Researcher: What are we starting from, and where on the target does the binder sit?

Modeller: The target is an HTH merR-type domain-containing protein. MerR-type proteins are known as DNA-binding transcription regulators.

Target sequence: MLIGELSRRTGVSTRLLRYYEEQGLLTPGRGTNGYRHYGEDAVLTVQRIRVLLGAGLTTEVIRTVLPCVRGTGTGFEWCTEVRSVLEGELASMDARIDALRRNRDAVAAYLAQPADGASRNEAP

The binder is a 68-residue minibinder.

Starting binder sequence: MSLEEKLKSVENPDQLMAILAELFDDDDEDDEAFDKAARKALDAYNRSGGMSPSAIAEILSIIEEALQ

The site on the target is mostly helical: T14, R15, L16, R18, Y19, Y20, E22, Q23, R50, L53, G54, T59 and R96, with V12, S13, G56, L57 and T58 in loops. It mixes greasy and aromatic side chains with several arginines. The structures here, like the verdicts on binding, are calculated; none comes from an experiment.

Researcher: The starting binder is the first template. Step one has four mutations: F to M at position 24, D to W at 26, D to N at 31 and D to N at 35. What did the old residues do?

Modeller: F24, in helix 2, only grazes the target's R15. Loop residue D26 hydrogen-bonds to target T14 and forms a salt bridge with R18. D31, in helix 3, pairs with target R15 and R18. D35, further along that helix, rests on target Y19, with its charge near the like charge of E22.

The set comes out far behind in the prediction, so the template stays. The model finds no binding pose it trusts, which leaves no new contacts to read. A likely factor is the loss of negative charge facing two arginines, though the four changes can't be separated.

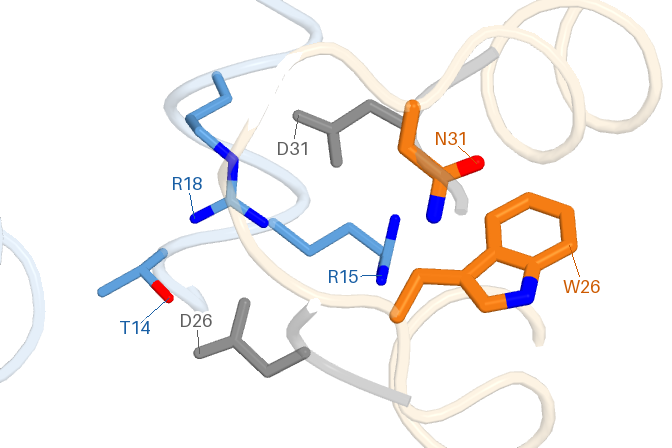
Close-up of D to W at position 26 and D to N at 31 near target T14, R15 and R18, with old side chains gray, new ones orange and target residues blue, laid onto the earlier pose. The close-ups each come from a single predicted structure, whose polar contacts are dashed; some don't hold up in repeat predictions, and the text doesn't count them.

Researcher: Step two: D to G at position 14, D to E at 28, F to K at 34 and D to E at 35?

Modeller: D14, in helix 2, makes a salt bridge with target R50. D28, in the loop, lightly touches R18. F34, in helix 3, lies against target R15, L16 and Y19, and D35 is the neighbour of Y19 and E22 described above.

This combination is expected to hurt badly, and it is dropped. Again there is no reliable pose. K34 would put a positive charge beside target R15, which probably counts against it.

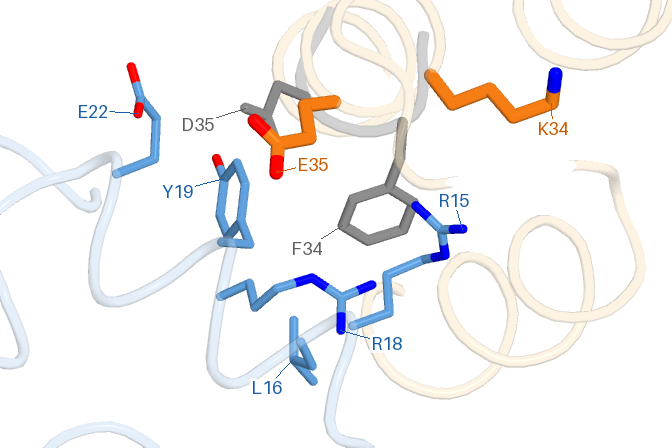
Close-up of D to E at position 35 and F to K at 34, with target R15, L16, R18, Y19 and E22, laid onto the earlier pose.

Researcher: Step three: P to Q at position 13, D to I at 14, F to Q at 34 and D to F at 35?

Modeller: P13 opens helix 2 and nestles against target L53, G54 and G56. The other three are the R50 partner, the aromatic contact with R15, L16 and Y19, and the residue beside Y19 and E22.

Predicted to be strongly deleterious; the template is unchanged. No pose is dependable enough to interpret. Q34 is polar where a greasy ring met L16 and Y19, a plausible cost among several.

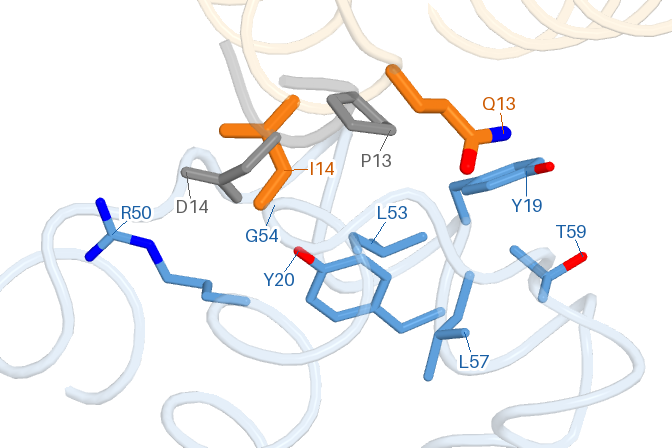
Close-up of D to I at position 14 and P to Q at 13, with target Y19, Y20, R50, L53, G54, L57 and T59.

Researcher: Step four is smaller: N to L at position 12 and F to L at 34. Leucine is still greasy, so does that matter?

Modeller: N12 is a loop residue lying against target G54, and F34 covers R15, L16 and Y19.

The pair is expected to reduce affinity by a large margin, and the template holds. The pose is too uncertain to give contacts. Leucine keeps the greasiness but not the aromatic ring, so the ring itself may matter. N12 changed too, so that remains a suspicion.

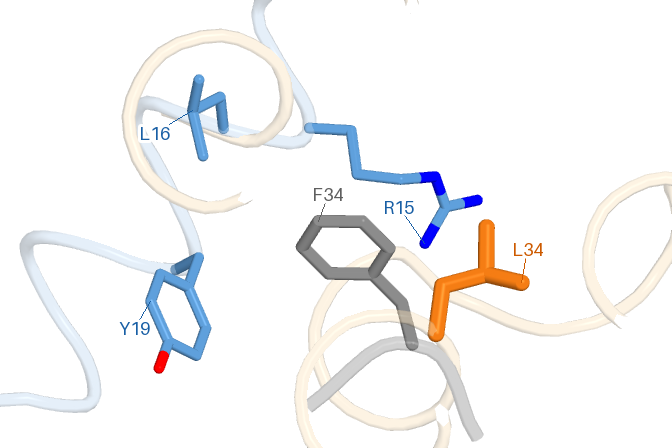
Close-up of F to L at position 34 beside target R15, L16 and Y19, laid onto the earlier pose.

Researcher: Step five repeats F to L at position 34, now with A to Q at 38.

Modeller: A38 sits one helical turn after F34 and touches target Y19.

This one also falls far behind in the prediction and is discarded. No trusted pose emerges. Losing the ring at 34 fits the result, but the polar Q38 against Y19 could contribute.

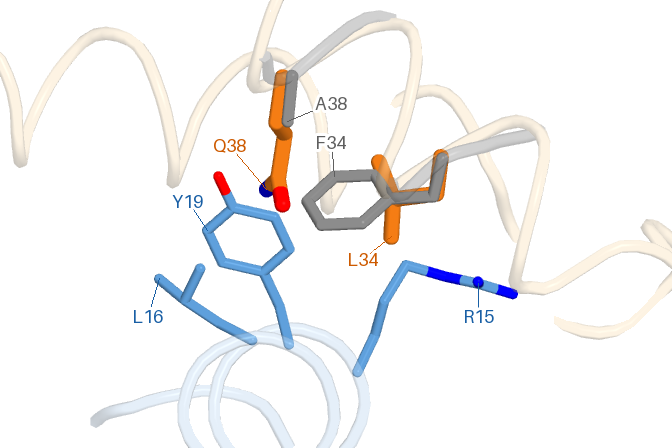
Close-up of F to L at position 34 and A to Q at 38, with target R15, L16 and Y19, laid onto the earlier pose.

Researcher: Step six: D to F at position 14, M to Q at 17, A to E at 18 and D to G at 25?

Modeller: D14 holds its salt bridge with target R50. M17, also in helix 2, rests on L16 and Y19. A18 just reaches L16, and D25, in the loop, hydrogen-bonds to R15 through its backbone.

Together they are expected to enhance affinity, and all four join the template. F14 now lies against target V12, R50 and L53. Q17 keeps L16 and adds a hydrogen bond to Y20. E18 makes only slight contact with G11 and L16, while G25 keeps the backbone bond to R15. Nearby, A21 now meets L16, D26 adds a backbone hydrogen bond to R18, and D35 bonds to Q23 and is no longer listed close to E22. A large aromatic ring suits the greasy V12 and L53, which may outweigh the lost salt bridge.

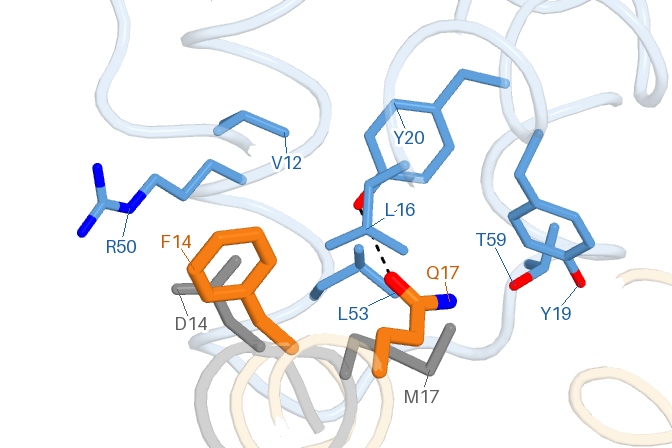
Close-up of D to F at position 14 and M to Q at 17, with target V12, L16, Y19, Y20, R50, L53 and T59.

Researcher: Step seven puts methionine back, Q to M at position 17, and adds D to N at 26.

Modeller: Q17 has the contact with target L16 and the bond to Y20. D26 bonds to T14 and R18 and carries the salt bridge with R18.

The pair is predicted to be plainly deleterious, so Q17 and D26 stay. M17 meets only Y19. N26 touches S13, and its side chain hydrogen-bonds to the backbone of T14, but the links to R18 are gone. The binder shifts: F14 moves onto Y19, Y20 and Q23, while N12 and P13 lose contacts with G54, L53 and G56. Asparagine has no charge to offer R18, a likely part of the cost.

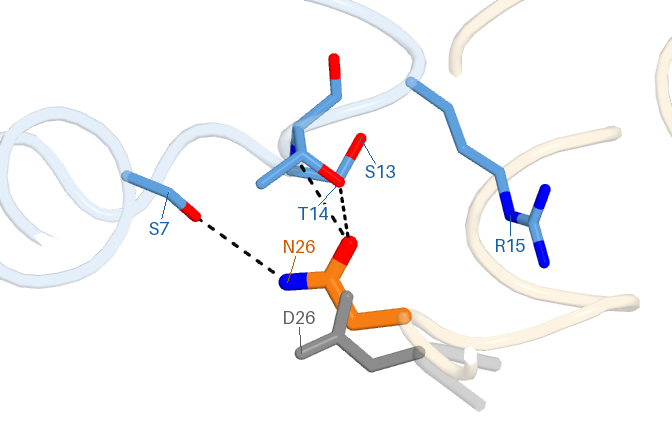
Close-up of D to N at position 26, with target S7, S13, T14 and R15 and the old binder laid onto the new pose.

Researcher: Step eight: A to I at position 21 and D to N at 31?

Modeller: A21, in helix 2, touches target R15 and L16. D31 pairs with R15 and R18.

It comes out behind in the prediction, and the template is kept. I21 holds the same two neighbours. N31 still touches R15 but has no salt bridge. D26 loses its links to R18, turning to S13 and the backbone of T14, and D27's backbone bond moves from R15 to T14. The missing charge at 31 is the likelier culprit, since I21's contacts look intact.

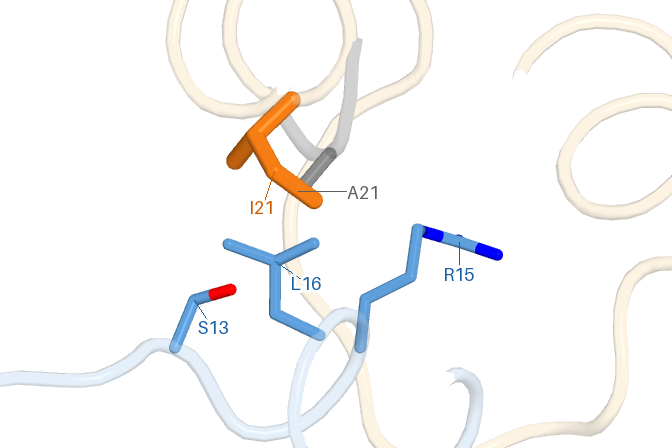
Close-up of A to I at position 21, with target S13, R15 and L16.

Researcher: Step nine: A to I at position 21 again, with F to I at 34?

Modeller: The old residues are A21 on target R15 and L16, and F34 on R15, L16 and Y19.

The expected effect is a large loss, and neither mutation is kept. The model offers no pose worth reading. Isoleucine, like leucine, is greasy but not aromatic, so the missing ring is again a reasonable guess.

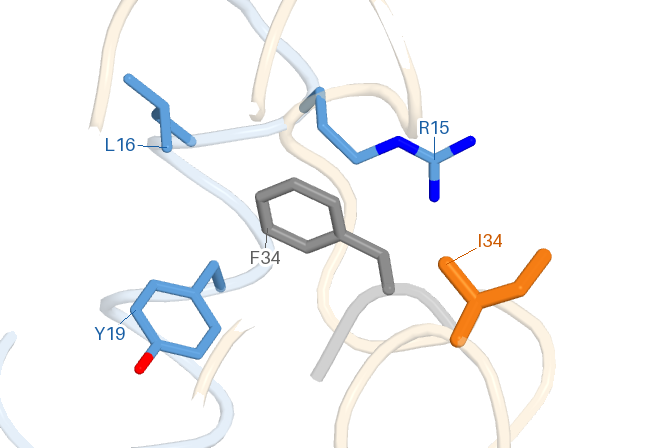
Close-up of F to I at position 34 beside target R15, L16 and Y19, laid onto the earlier pose.

Researcher: Step ten: A to P at position 21, F to L at 24, F to L at 34 and L to I at 42?

Modeller: A21 and F34 are as before. F24 grazes target R15, and L42, late in helix 3, grazes T59.

This set is expected to hurt, though less drastically than step nine, and the template stands. Here the pose is readable, but shifted. L34 keeps R15 and loses L16 and Y19. P21 touches S13 and L16, L24 still only grazes R15, and I42 reaches Y19. Elsewhere, E18 gains a salt bridge with R50, F14 trades V12 for G54, and Q17 meets L53, while N12 loses G54 and P13 loses L53. The smaller side chain at 34 covers less of the target, which probably matters.

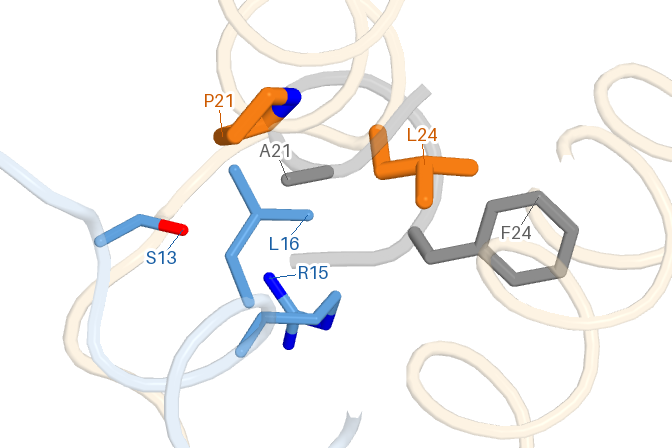
Close-up of A to P at position 21 and F to L at 24, with target S13, R15 and L16.

Researcher: Step eleven: Q to R at position 17, A to K at 21, D to G at 27 and F to L at 34?

Modeller: Q17 serves target L16 and Y20, A21 meets R15 and L16, D27's backbone bonds to R15, and F34 covers R15, L16 and Y19.

Predicted to be heavily deleterious, so nothing carries over. There is no credible pose. K21 would bring positive charge towards R15, one probable problem among four changes.

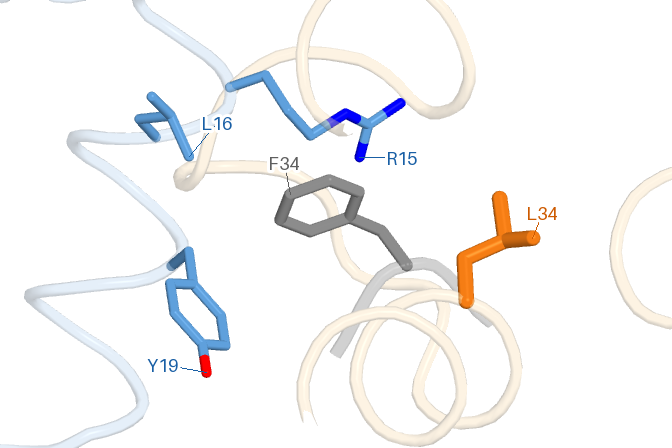
Close-up of F to L at position 34 beside target R15, L16 and Y19, laid onto the earlier pose.

Researcher: Step twelve: A to V at position 21, D to W at 26, D to W at 30 and D to E at 31?

Modeller: A21 touches target R15 and L16, D26 bonds to T14 and R18, D30 in the loop brushes R15, and D31 pairs with both arginines.

It lands far behind in the prediction and is set aside. No pose can be relied on. W26 is bulky and uncharged where an acid faced R18, a sensible suspect. E31 keeps its charge, but its own effect is hidden here.

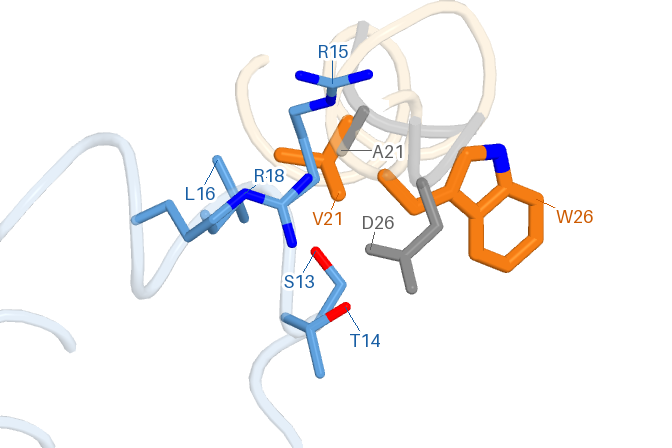
Close-up of D to W at position 26 and A to V at 21, with target S13, T14, R15, L16 and R18, laid onto the earlier pose.

Researcher: Step thirteen: D to L at position 30, F to E at 34, A to E at 38 and L to I at 42?

Modeller: D30 brushes target R15, F34 covers R15, L16 and Y19, A38 touches Y19, and L42 grazes T59.

Affinity is expected to drop sharply, and the template remains. The pose is unresolved. E34 could in principle attract R15, but it is charged and polar where L16 and Y19 met a ring, which may explain the loss.

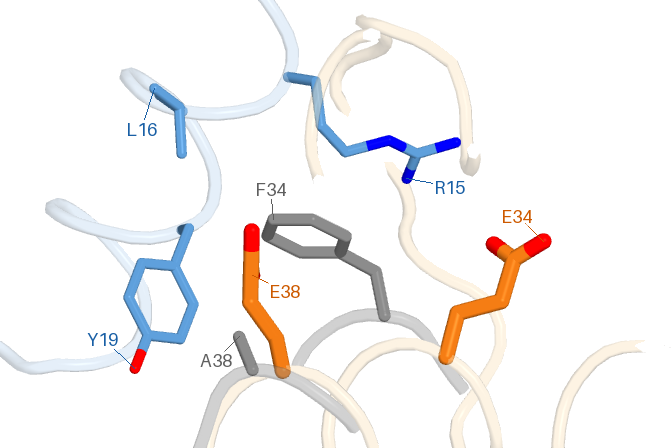
Close-up of F to E at position 34 and A to E at 38, with target R15, L16 and Y19, laid onto the earlier pose.

Researcher: Step fourteen: D to P at position 28 and D to N at 35?

Modeller: D28 lightly touches target R18 from the loop. D35 lies on Y19 and hydrogen-bonds to Q23.

The pair is predicted to be beneficial, and both enter the template. P28 keeps the same light touch on R18. N35 stays on Y19 and now also touches E22. Removing a negative charge near E22 probably helps, but the share due to P28 is unknown.

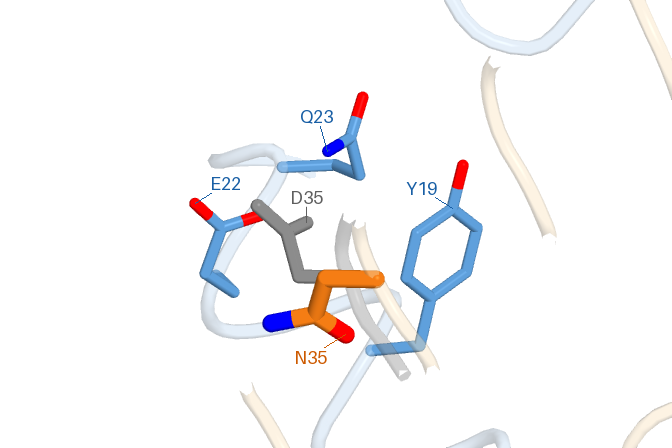
Close-up of D to N at position 35, with target Y19, E22 and Q23.

Researcher: Step fifteen: A to F at position 21, D to S at 26, F to E at 34 and L to I at 42?

Modeller: These replace the small contact with target R15 and L16, the acid bonded to T14 and R18, the ring over R15, L16 and Y19, and the residue grazing T59.

The outcome is a large predicted loss, and the template is untouched. No pose is firm enough to describe. S26 lacks the charge that paired with R18, and E34 lacks the ring; either could be to blame.

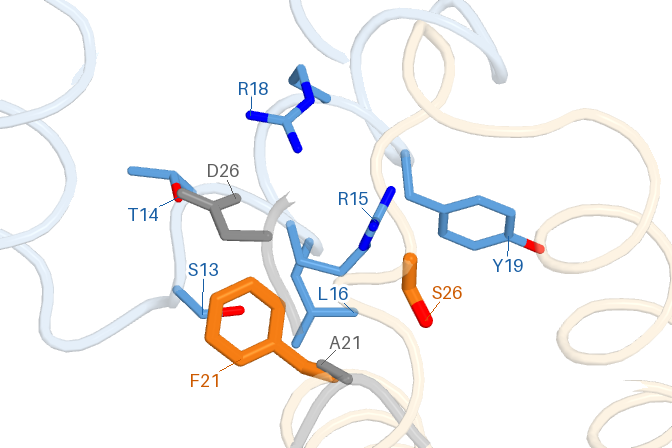
Close-up of A to F at position 21 and D to S at 26, with target S13, T14, R15, L16, R18 and Y19, laid onto the earlier pose.

Researcher: Step sixteen: Q to D at position 17, D to E at 27, D to A at 30 and F to I at 34?

Modeller: Q17 meets target L16 and Y20, D27's backbone bonds to R15, D30 brushes R15, and F34 spans R15, L16 and Y19.

It is expected to hurt severely, so all four are rejected. This time there are contacts to read. D17 pairs with R15, hydrogen-bonds to S13 and touches L16, but positions 27, 30 and 34 lose steady contact with the target. The pose moves: L42 reaches L16 and N46 reaches T58 and the backbone of T59, while N12, P13 and A21 lose contacts. One new salt bridge apparently doesn't repay the lost surface.

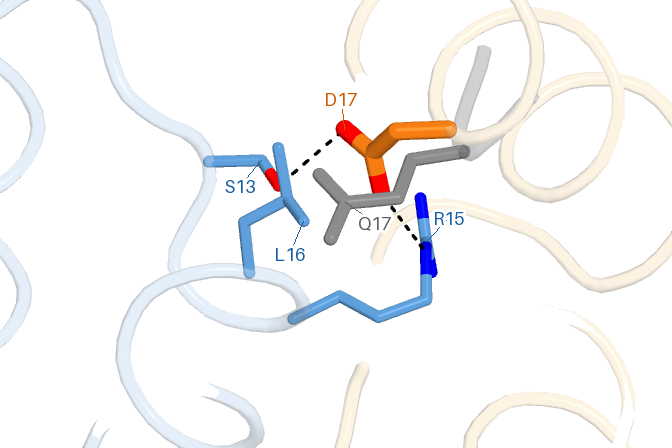
Close-up of Q to D at position 17, with target S13, R15 and L16 and the old binder laid onto the new pose.

Researcher: Step seventeen: G to R at position 25, D to L at 31, F to L at 34 and L to A at 42?

Modeller: G25's backbone bonds to target R15, D31 pairs with R15 and R18, F34 covers R15, L16 and Y19, and L42 grazes T59.

Far behind in the prediction; the template is retained. No trustworthy pose appears. R25 adds positive charge near R15 while L31 removes a negative one, a poor match for an arginine-rich patch.

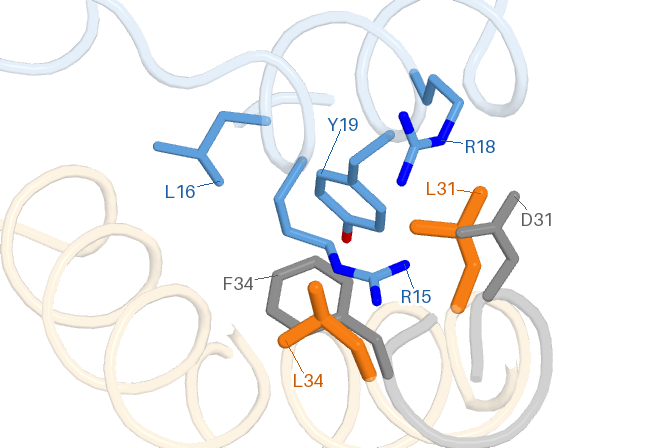
Close-up of F to L at position 34 and D to L at 31, with target R15, L16, R18 and Y19, laid onto the earlier pose.

Researcher: Step eighteen: D to T at position 30, A to L at 38, R to N at 39 and L to Q at 42?

Modeller: D30 brushes target R15, A38 touches Y19, R39 in helix 3 has a salt bridge with E22, and L42 grazes T59.

The set comes out ahead in the prediction, and all four are carried forward. T30 hydrogen-bonds to R15, L38 stays on Y19, and N39 and Q42 each hydrogen-bond to Y19. F24's backbone now bonds to R15 and P28 settles on R18, while N35 loses E22. More greasy surface and new polar partners around Y19 may compensate for the lost salt bridge, though no single mutation can take the credit.

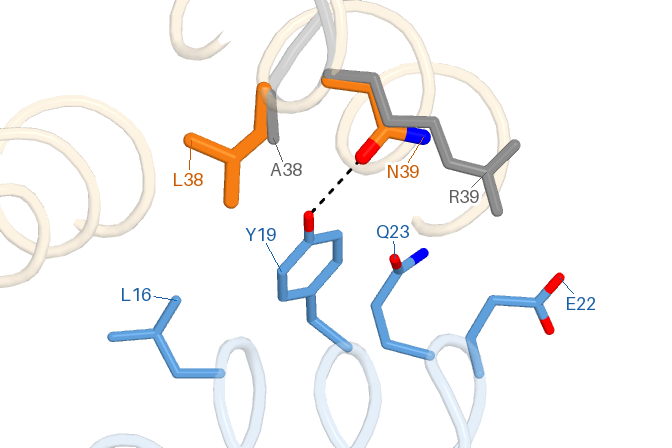
Close-up of R to N at position 39 and A to L at 38, with target L16, Y19, E22 and Q23.

Researcher: Step nineteen: L to V at position 20 and A to V at 44?

Modeller: Both sit in helices, 2 and 3 respectively, and neither has steady contact with the target.

The pair is predicted to be neutral, so the template stays as it is. V20 and V44 don't contact the target either, which fits the lack of change.

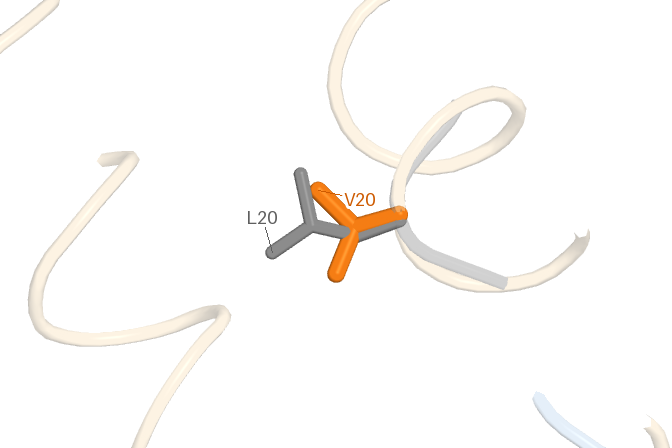
Close-up of L to V at position 20, where no target residue is close enough to be drawn.

Researcher: Which design is best overall, then?

Modeller: The template from step eighteen, which is predicted to be far better than the starting binder.

Final binder sequence: MSLEEKLKSVENPFQLQEILAELFGDDPETDEAFNKALNKAQDAYNRSGGMSPSAIAEILSIIEEALQ

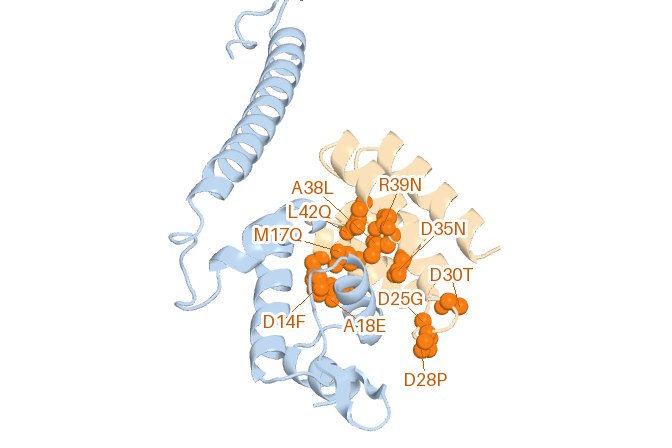
The whole final complex, with the target pale blue, the binder pale orange and the side chains that differ from the start shown as orange spheres.

Researcher: What does this target want from a binder?

Modeller: The predictions favor an aromatic ring at position 34, over target R15, L16 and Y19. Replacements with L, I, K, Q and E all fall behind, though always alongside other mutations.

They also favor acids at 26 and 31, facing R18 and, for D31, R15. Every set that removes either charge loses. E at 31 appears only in a losing group, so it isn't settled. The loop's backbone bonds to R15 belong to the same anchor.

At 14, F suits the greasy patch of V12 and L53 beside R50. Q at 17 goes with contacts to L16 and Y20, while M, R and D there occur in losing sets. Small A21 is the safe choice, since none of its replacements appears in a winning set.

Around Y19, the favored group is N35, L38, N39 and Q42, with T30 bonding to R15. These came in as sets, so their separate value is open.

What to avoid: extra positive charge near R15 and R18, polar or merely greasy substitutes for F34, and trading broad contact for a single new salt bridge.